# Tuning a minibinder for a helix-turn-helix protein

The target is a helix-turn-helix type 11 domain-containing protein from unclassified Bacteroidota.

Target sequence: MLIPNWYNTKTTVKTKVKSSQKSSQKSSQKIIDLIKNDKFVTTEDMANSISISRRAIAKQIAKLKKEGIIERIGPDKGGYWKLLK

Starting binder: SPKELLLIKLIKMVPFLQKIIKMLEGFTSKKDAIKKLKKLKKYADKEQKDTLDNIINHLNDIKEKEAREDVRDIAKNLRNLSKKLKREIANQ

Backbone model:
């Protein structure tokens, strides 16, 4: 089960809190953070955790792929996300 | 403790999500929805504000004709999130 990043208080408190203090953090960065936490995260889990539409998640995924930041490894079911940068 | 702080945030987030869901179920227009979400921000903590900002920014970026379907999808996603949070609370 995936929990949104803001629920993790251990190592993140000192370093990640400063980077997230901007209230309008991009959904693309939130997707990257979810993938860092769990490379098997689904787009449905992303939409649930970030609280935006699945259509918006798909648009952001396409953008991140085009920019060479992430790559889909394997099939839609059973595959995972690889962080390239 | 960090675990107790997390639990408190989860417990507070559930009724907040329910408030948003009810508001989205009454959707009439982008302008009306954004206005109501911005009013709710005045009473929100940091994590709750982040959730509202995600929705507000999304509504600002889409056309009115797309908004009703996307709002319905967001409400569904919030219900799923609420279920996950309730289960996590129960497992503490």
């Amino acid at each position: 089960m995936l929990i949104p990043n803001w629920y993790n208080t251990k190592t993140t408190v000192k370093t990640k809190v400063k980077s997230s203090q901007k209230s309008s953090q991009k959904s693309s960065q939130k997707i990257i953070d979810l993938i860092k936490n769990d490379k098997f995260v689904t787009t449905e889990d992303m939409a649930n955790s970030i609280s935006i539409s699945r259509r918006a998640i798909a648009k952001q995924i396409a953008k991140l792929k085009k920019e060479g930041i992430i790559e889909r490894i394997g099939p839609d079911k059973g595959g995972y996300w690889k962080l390239l940068k | 403790s960090p675990k107790e702080l997390l639990l408190i945030k989860l417990i507070k987030m559930v009724p907040f999500l329910q408030k948003i869901i009810k508001m989205l179920e009454g959707f009439t227009s982008k302008k009306d929805a954004i206005k109501k979400l911005k009013k709710l921000k005045k009473y929100a903590d940091k994590e709750q504000k982040d959730t509202l900002d995600n929705i507000i920014n999304h509504l600002n970026d889409i056309k009115e004709k797309e908004a009703r379907e996307d709002v319905r999808d967001i409400a569904k996603n919030l219900r799923n999130l609420s279920k996950k949070l309730k289960r996590e609370i129960a497992n503490q």

All structures and binding effects here are computed, and only experiments could confirm them.

## 1. L78I

L78, in binder helix 4, only grazes the target's S51. True or false: compared with the starting design, L78I changes predicted binding very little.

False; predicted binding improves greatly. I78 rests against S51, and the binder's H58 gains contact with target A56, although its K84 loses a salt bridge to target D45. Isoleucine branches closer to the backbone, which probably fits this target loop better. This variant becomes the reference, the design that subsequent mutations build on.

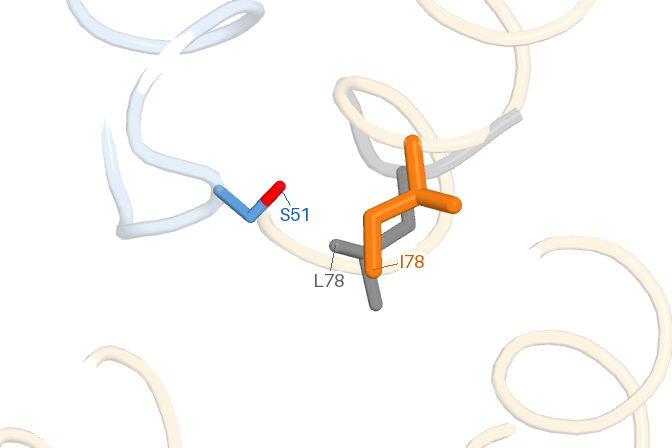
L78I beside target S51, with the old side chain gray, the new one orange and target residues blue. In every panel, a dashed line is a polar contact in that particular model; the text follows the consensus of the predictions, so the two can differ.

## 2. E47Y

E47, in binder helix 3, lies against the target's W6. Is E47Y likely to make the binder stickier?

No, likely unchanged. Y47 touches the same tryptophan, and an aromatic ring apparently offers no advantage there. The reference stays.

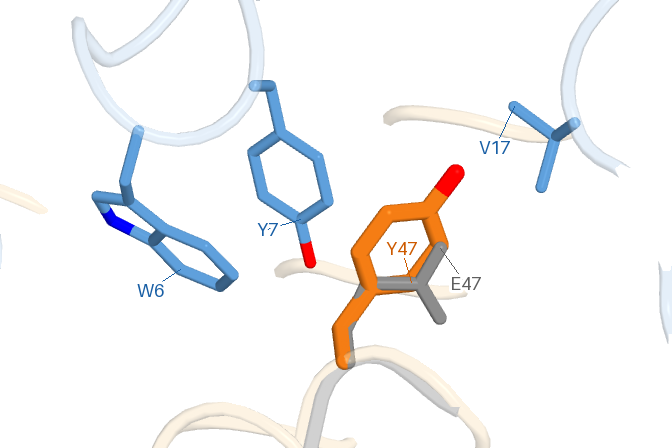
E47Y with target W6, Y7 and V17, the old binder overlaid on the new pose.

## 3. K76L

K76, in binder helix 4, holds its positive charge near the target's R54. Is the K76L variant predicted to bind more tightly or more loosely?

Neither; predicted affinity roughly matches the reference, which stands. L76 removes the like-charge pairing but hardly reaches R54. Perhaps the flexible lysine costs little to begin with.

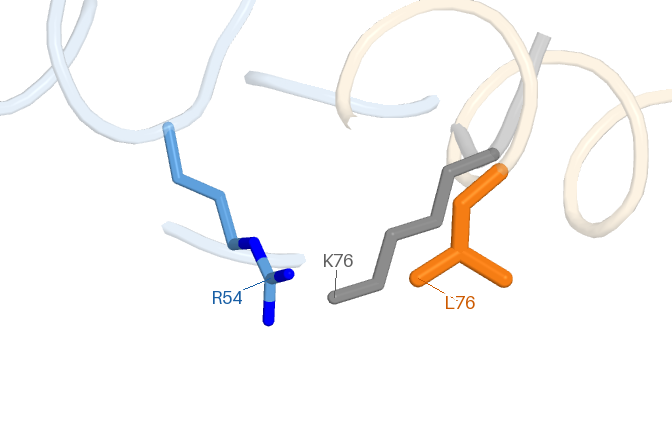
K76L beside target R54.

## 4. H58L and N91D

H58, in binder helix 3, contacts target I52 and A56 and hydrogen-bonds to S53, while N91 in helix 4 has no steady partner on the target. Could H58L with N91D boost predicted binding?

No, it likely reduces binding sharply. No reliable complex emerges, and the pair is dropped. Leucine's side chain cannot hydrogen-bond to S53, a plausible cause, though N91D may contribute.

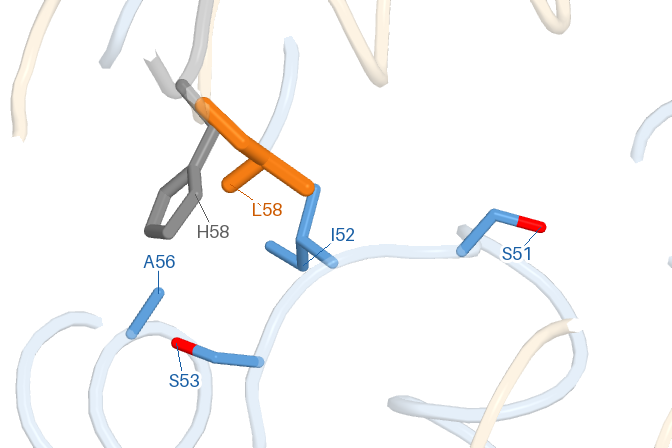
H58L overlaid on the earlier pose, with target S51, I52, S53 and A56.

## 5. N57D and L81R

N57, in binder helix 3, touches the target's S23, and L81 in helix 4 touches its P4. Would N57D with L81R hurt predicted binding?

No, it should help, actually. D57 stays against S23, while R81 contacts target N48 and hydrogen-bonds to S51 and the S49 backbone. The binder shifts, and its helix 1 leaves target W6 and Y7. Arginine's long reach and polar tip seem suited to this oxygen-rich patch, but the gain belongs to the pair. Both mutations enter the reference.

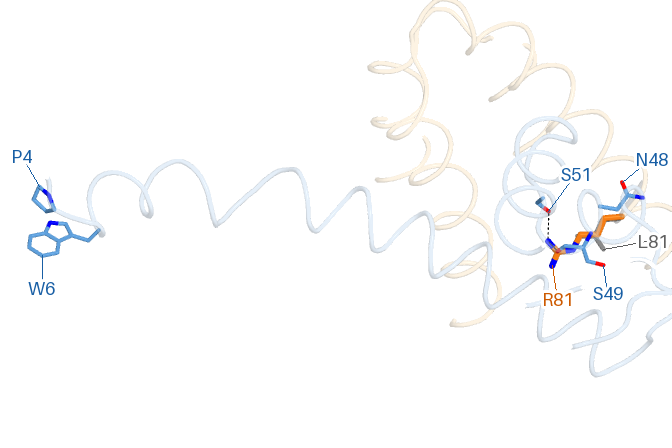
L81R with target P4, W6, N48, S49 and S51.

## 6. D53Q and N77A

D53, in binder helix 3, brushes target K26. N77, in helix 4, lies against target A47 and N48 and hydrogen-bonds to the I52 backbone. True or false: D53Q with N77A changes predicted binding very little.

False; predicted binding deteriorates, and neither is kept. Q53 still only brushes K26, but A77 loses the hydrogen bond and most of the packing. The binder's R81 also lets go of the target's S49 backbone. Losing the amide at 77 is the likelier cause, though it is not tested alone.

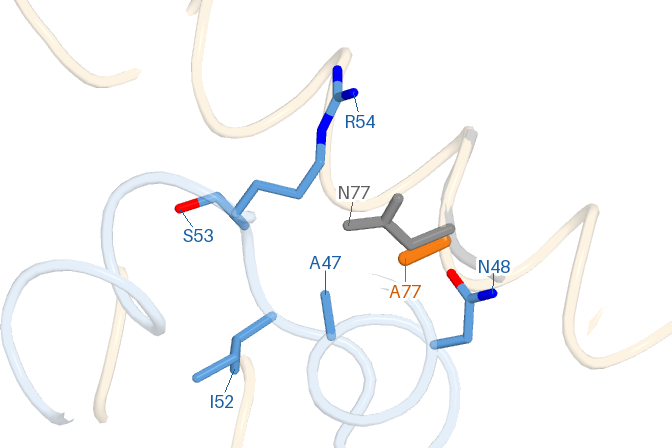
N77A with target A47, N48, I52, S53 and R54.

## 7. T51I and H58F

In binder helix 3, T51 skims target S51, while H58 meets I52, S53 and A56. Is T51I with H58F likely to make the binder stickier?

No, likely far less sticky. The variant finds no dependable placement and is set aside. Phenylalanine offers a ring without histidine's hydrogen-bonding nitrogens, which may leave target S53 unsatisfied. T51I could also be responsible.

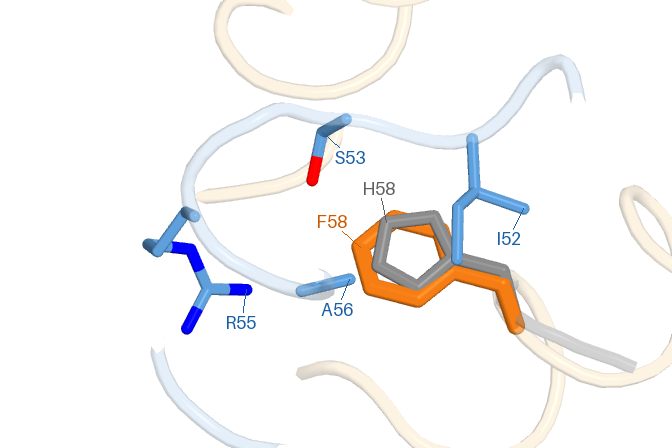
H58F overlaid on the earlier pose, with target I52, S53, R55 and A56.

## 8. D61H and R81H

The binder's D61, in helix 3, lightly touches target S23 and S24, and its R81 hydrogen-bonds to target S49 and S51. With D61H and R81H, is predicted binding tighter or looser?

Much looser, so the reference holds. H61 only grazes S23, and H81 touches N48 and S49 without hydrogen bonds. The binder shifts, and regaining contact with target Y7 does not compensate. Histidine may be too short to replace arginine, although D61H clouds that reading.

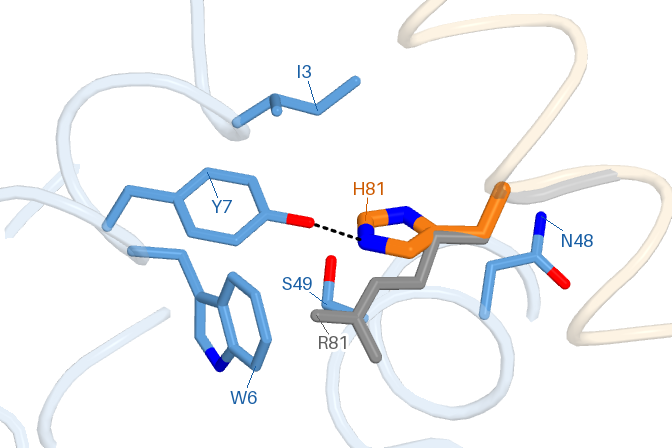
R81H with target I3, W6, Y7, N48 and S49, the old binder overlaid on the new pose.

## 9. E66Q and D73S

In binder helix 4, E66 forms a salt bridge with target R55. D73 forms one with target R54, hydrogen-bonds to its backbone and touches S53. Could E66Q with D73S boost predicted binding?

No, it likely reduces binding greatly, and both are discarded. Q66 still touches R55 and S73 keeps the backbone bond, but the salt bridges vanish. This suggests that the target's arginines favor opposite charge over mere polarity, without showing which mutation costs more.

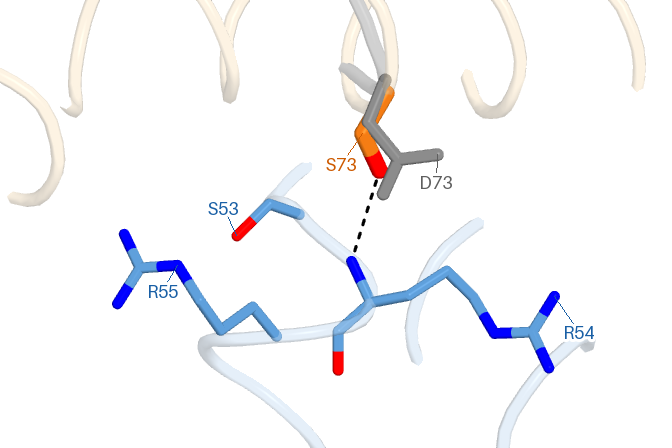
D73S with target S53, R54 and R55.

## 10. R81K

The binder's R81 lies against target N48 and hydrogen-bonds to S51 and the S49 backbone. Would R81K hurt?

Yes, it's predicted to hurt, so arginine stays. K81 retains only the S49 bond. Because the charge is unchanged, arginine's advantage probably lies in its broad guanidinium group, which can bridge several partners.

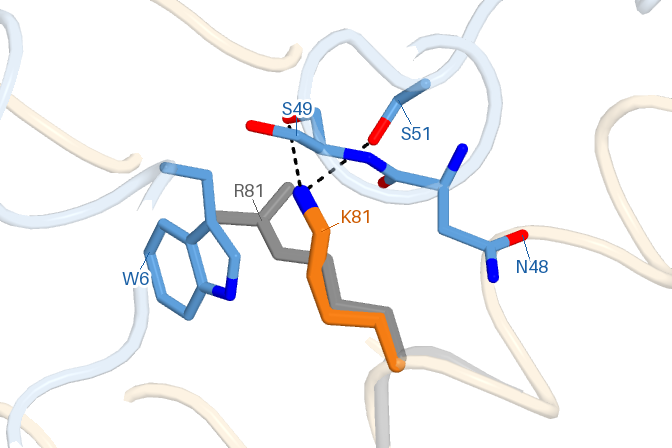
R81K with target W6, N48, S49 and S51, the old binder overlaid on the new pose.

## 11. H58N

The binder's H58 sits against target I52 and A56 and hydrogen-bonds to S53. True or false: H58N changes predicted binding very little.

False; predicted binding improves. N58 keeps the I52 contact and hydrogen-bonds to both the side chain and backbone of S53. The binder's D70 also bonds to that serine, while its D50 loses a salt bridge to target K30. A compact amide, able to donate and accept hydrogen bonds, seems to match this loop. H58N joins the reference.

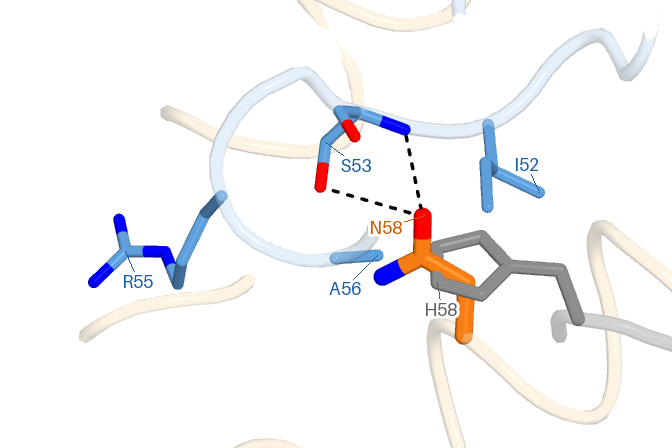
H58N with target I52, S53, R55 and A56.

## 12. I62R and D70H

I62, in a binder loop, brushes target R55 and K59. D70, in helix 4, hydrogen-bonds to target S53 and forms a salt bridge with R55. Is I62R with D70H likely to make the binder stickier?

No, likely far less sticky. No trustworthy complex is found, and the reference stands. One mutation adds positive charge beside a basic patch and the other removes negative charge, so either could be the cause.

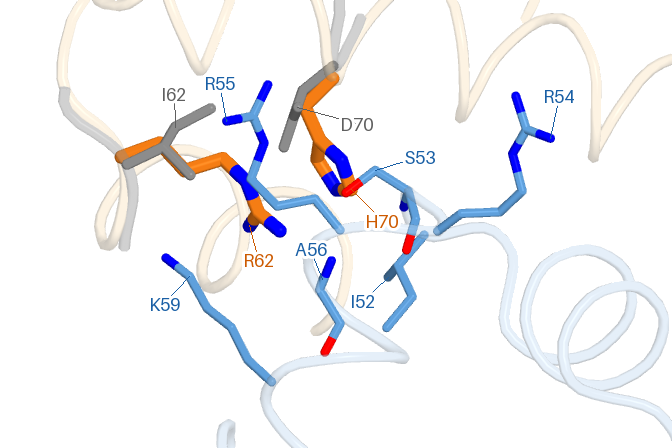
D70H and I62R overlaid on the earlier pose, with target I52, S53, R54, R55, A56 and K59.

## 13. I62W and E69D

The binder's I62 skims target R55 and K59, and E69 in helix 4 forms a salt bridge with R55. With I62W and E69D, is predicted binding tighter or looser?

Much looser, with no reliable placement, so neither is kept. Tryptophan may crowd the site, or the shorter aspartate may fall short of R55. This variant cannot separate those explanations.

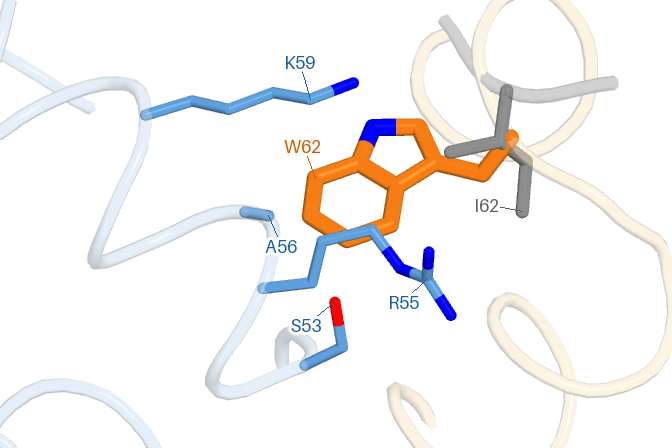
I62W overlaid on the earlier pose, with target S53, R55, A56 and K59.

## 14. N58Q

The binder's N58 touches target I52 and hydrogen-bonds to S53. Could N58Q boost predicted binding?

No, it likely reduces binding sharply. The binder has no convincing position on the target, and N58 stays. Glutamine carries the same amide one carbon farther out, so placement seems critical. Asparagine and histidine both hold a polar atom closer to the backbone.

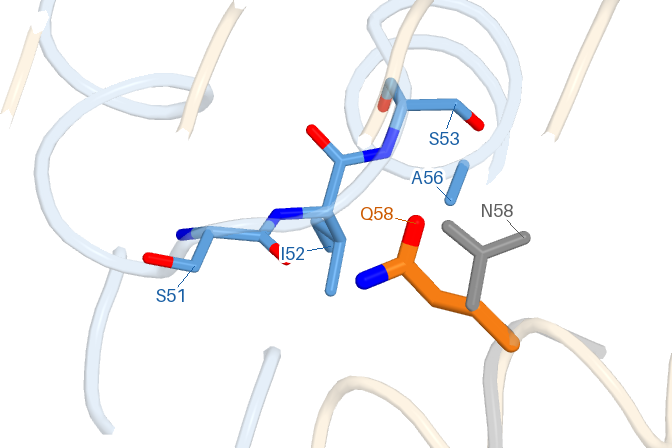
N58Q overlaid on the earlier pose, with target S51, I52, S53 and A56.

## 15. N80Y

N80, in binder helix 4, rests on the target's N48. Would N80Y hurt predicted binding?

No, likely no real effect. Y80 rests on the same residue, and its larger ring finds no new partner. The reference is unchanged.

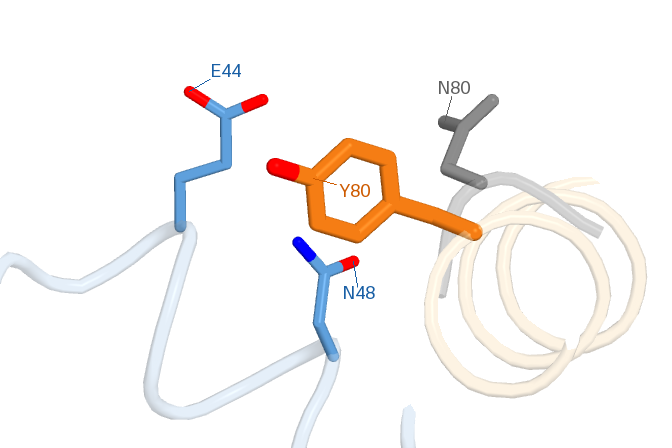
N80Y with target E44 and N48.

## 16. I78N

The binder's I78 lies against target S51. True or false: I78N changes predicted binding very little.

False; predicted binding deteriorates greatly, and isoleucine is retained. N78 makes no steady target contact, the binder shifts, and its N58 loses hold of target I52 and S53. Although it faces a serine, position 78 seems to need a nonpolar side chain, perhaps to keep the neighboring hydrogen bonds aligned.

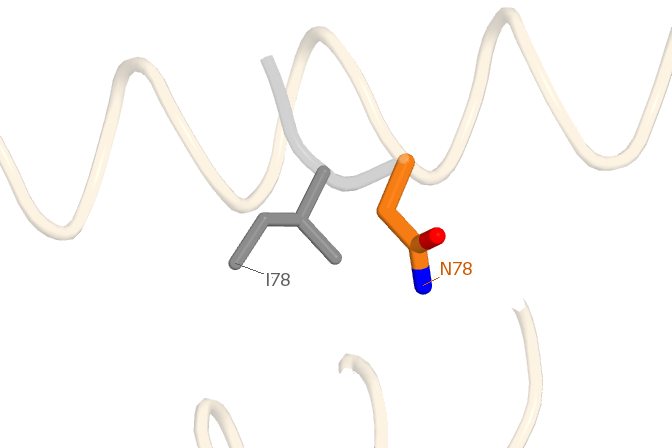
I78N, with the old binder overlaid on the new pose and no target residue near enough to draw.

## 17. E66P and D73N

The binder's E66 and D73 form salt bridges with target R55 and R54, respectively. Is E66P with D73N likely to make the binder stickier?

No, likely far less sticky. No dependable complex forms, and the pair is dropped. As with E66Q and D73S, both negative charges disappear, and proline may additionally distort helix 4.

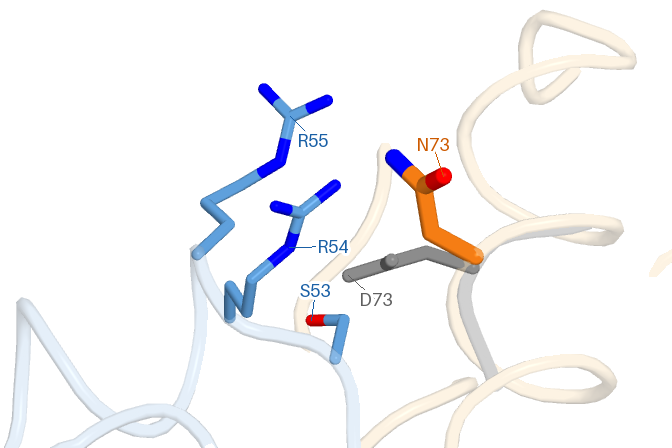
D73N overlaid on the earlier pose, with target S53, R54 and R55.

## 18. D53R

The binder's D53 makes only slight contact with target K26. Is the D53R variant predicted to bind more tightly or more loosely?

Neither; predicted affinity is about level with the reference, which stays. R53 brings like charge near K26, the binder shifts, and its D57 leaves target S23. The contacts do not explain why this costs so little.

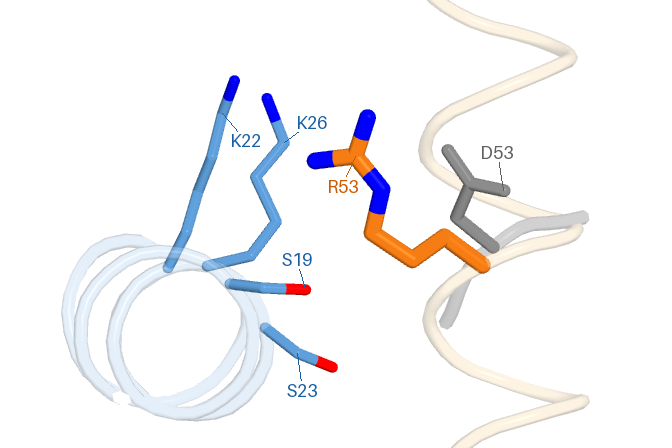
D53R with target S19, K22, S23 and K26.

## What the target wants

The best design carries N57D, H58N, L78I and L81R, and is predicted to bind far better than the start.

Final binder: SPKELLLIKLIKMVPFLQKIIKMLEGFTSKKDAIKKLKKLKKYADKEQKDTLDNIIDNLNDIKEKEAREDVRDIAKNIRNRSKKLKREIANQ

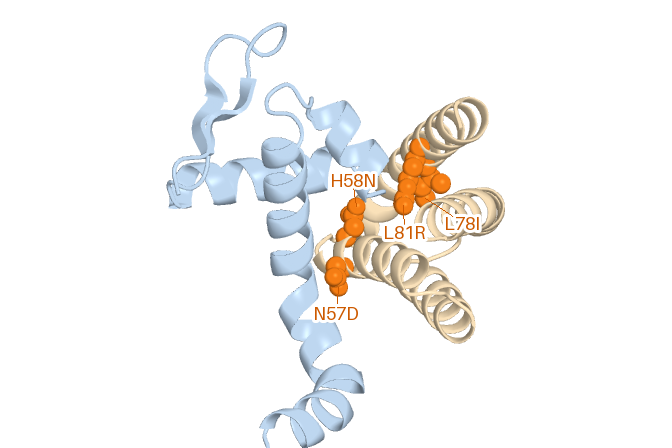
The final complex, with the target pale blue, the binder pale orange and side chains that differ from the start as orange spheres.

The predictions favor binder helices 3 and 4 gripping the target's S51–S53 loop and its flanks. Single mutations give the clearest preferences: asparagine at binder position 58 to hydrogen-bond with target S53, isoleucine at 78 against S51, and arginine at 81 to reach N48, S49 and S51.

Paired mutations suggest keeping the binder's N77 for the target's I52 backbone, and its acidic E66, E69, D70 and D73 facing target R54 and R55. D57, which hydrogen-bonds to target S23 in the final model, arrives with R81, so its own value is unknown. Binder positions 47, 53, 76 and 80 tolerate the single substitutions tried, without predicted gain.

The predictions argue against glutamine at binder position 58, asparagine at 78 and lysine at 81. Less directly, they discourage nonpolar side chains at 58, large ones at 62, and removing the negative charge that faces the target's arginines.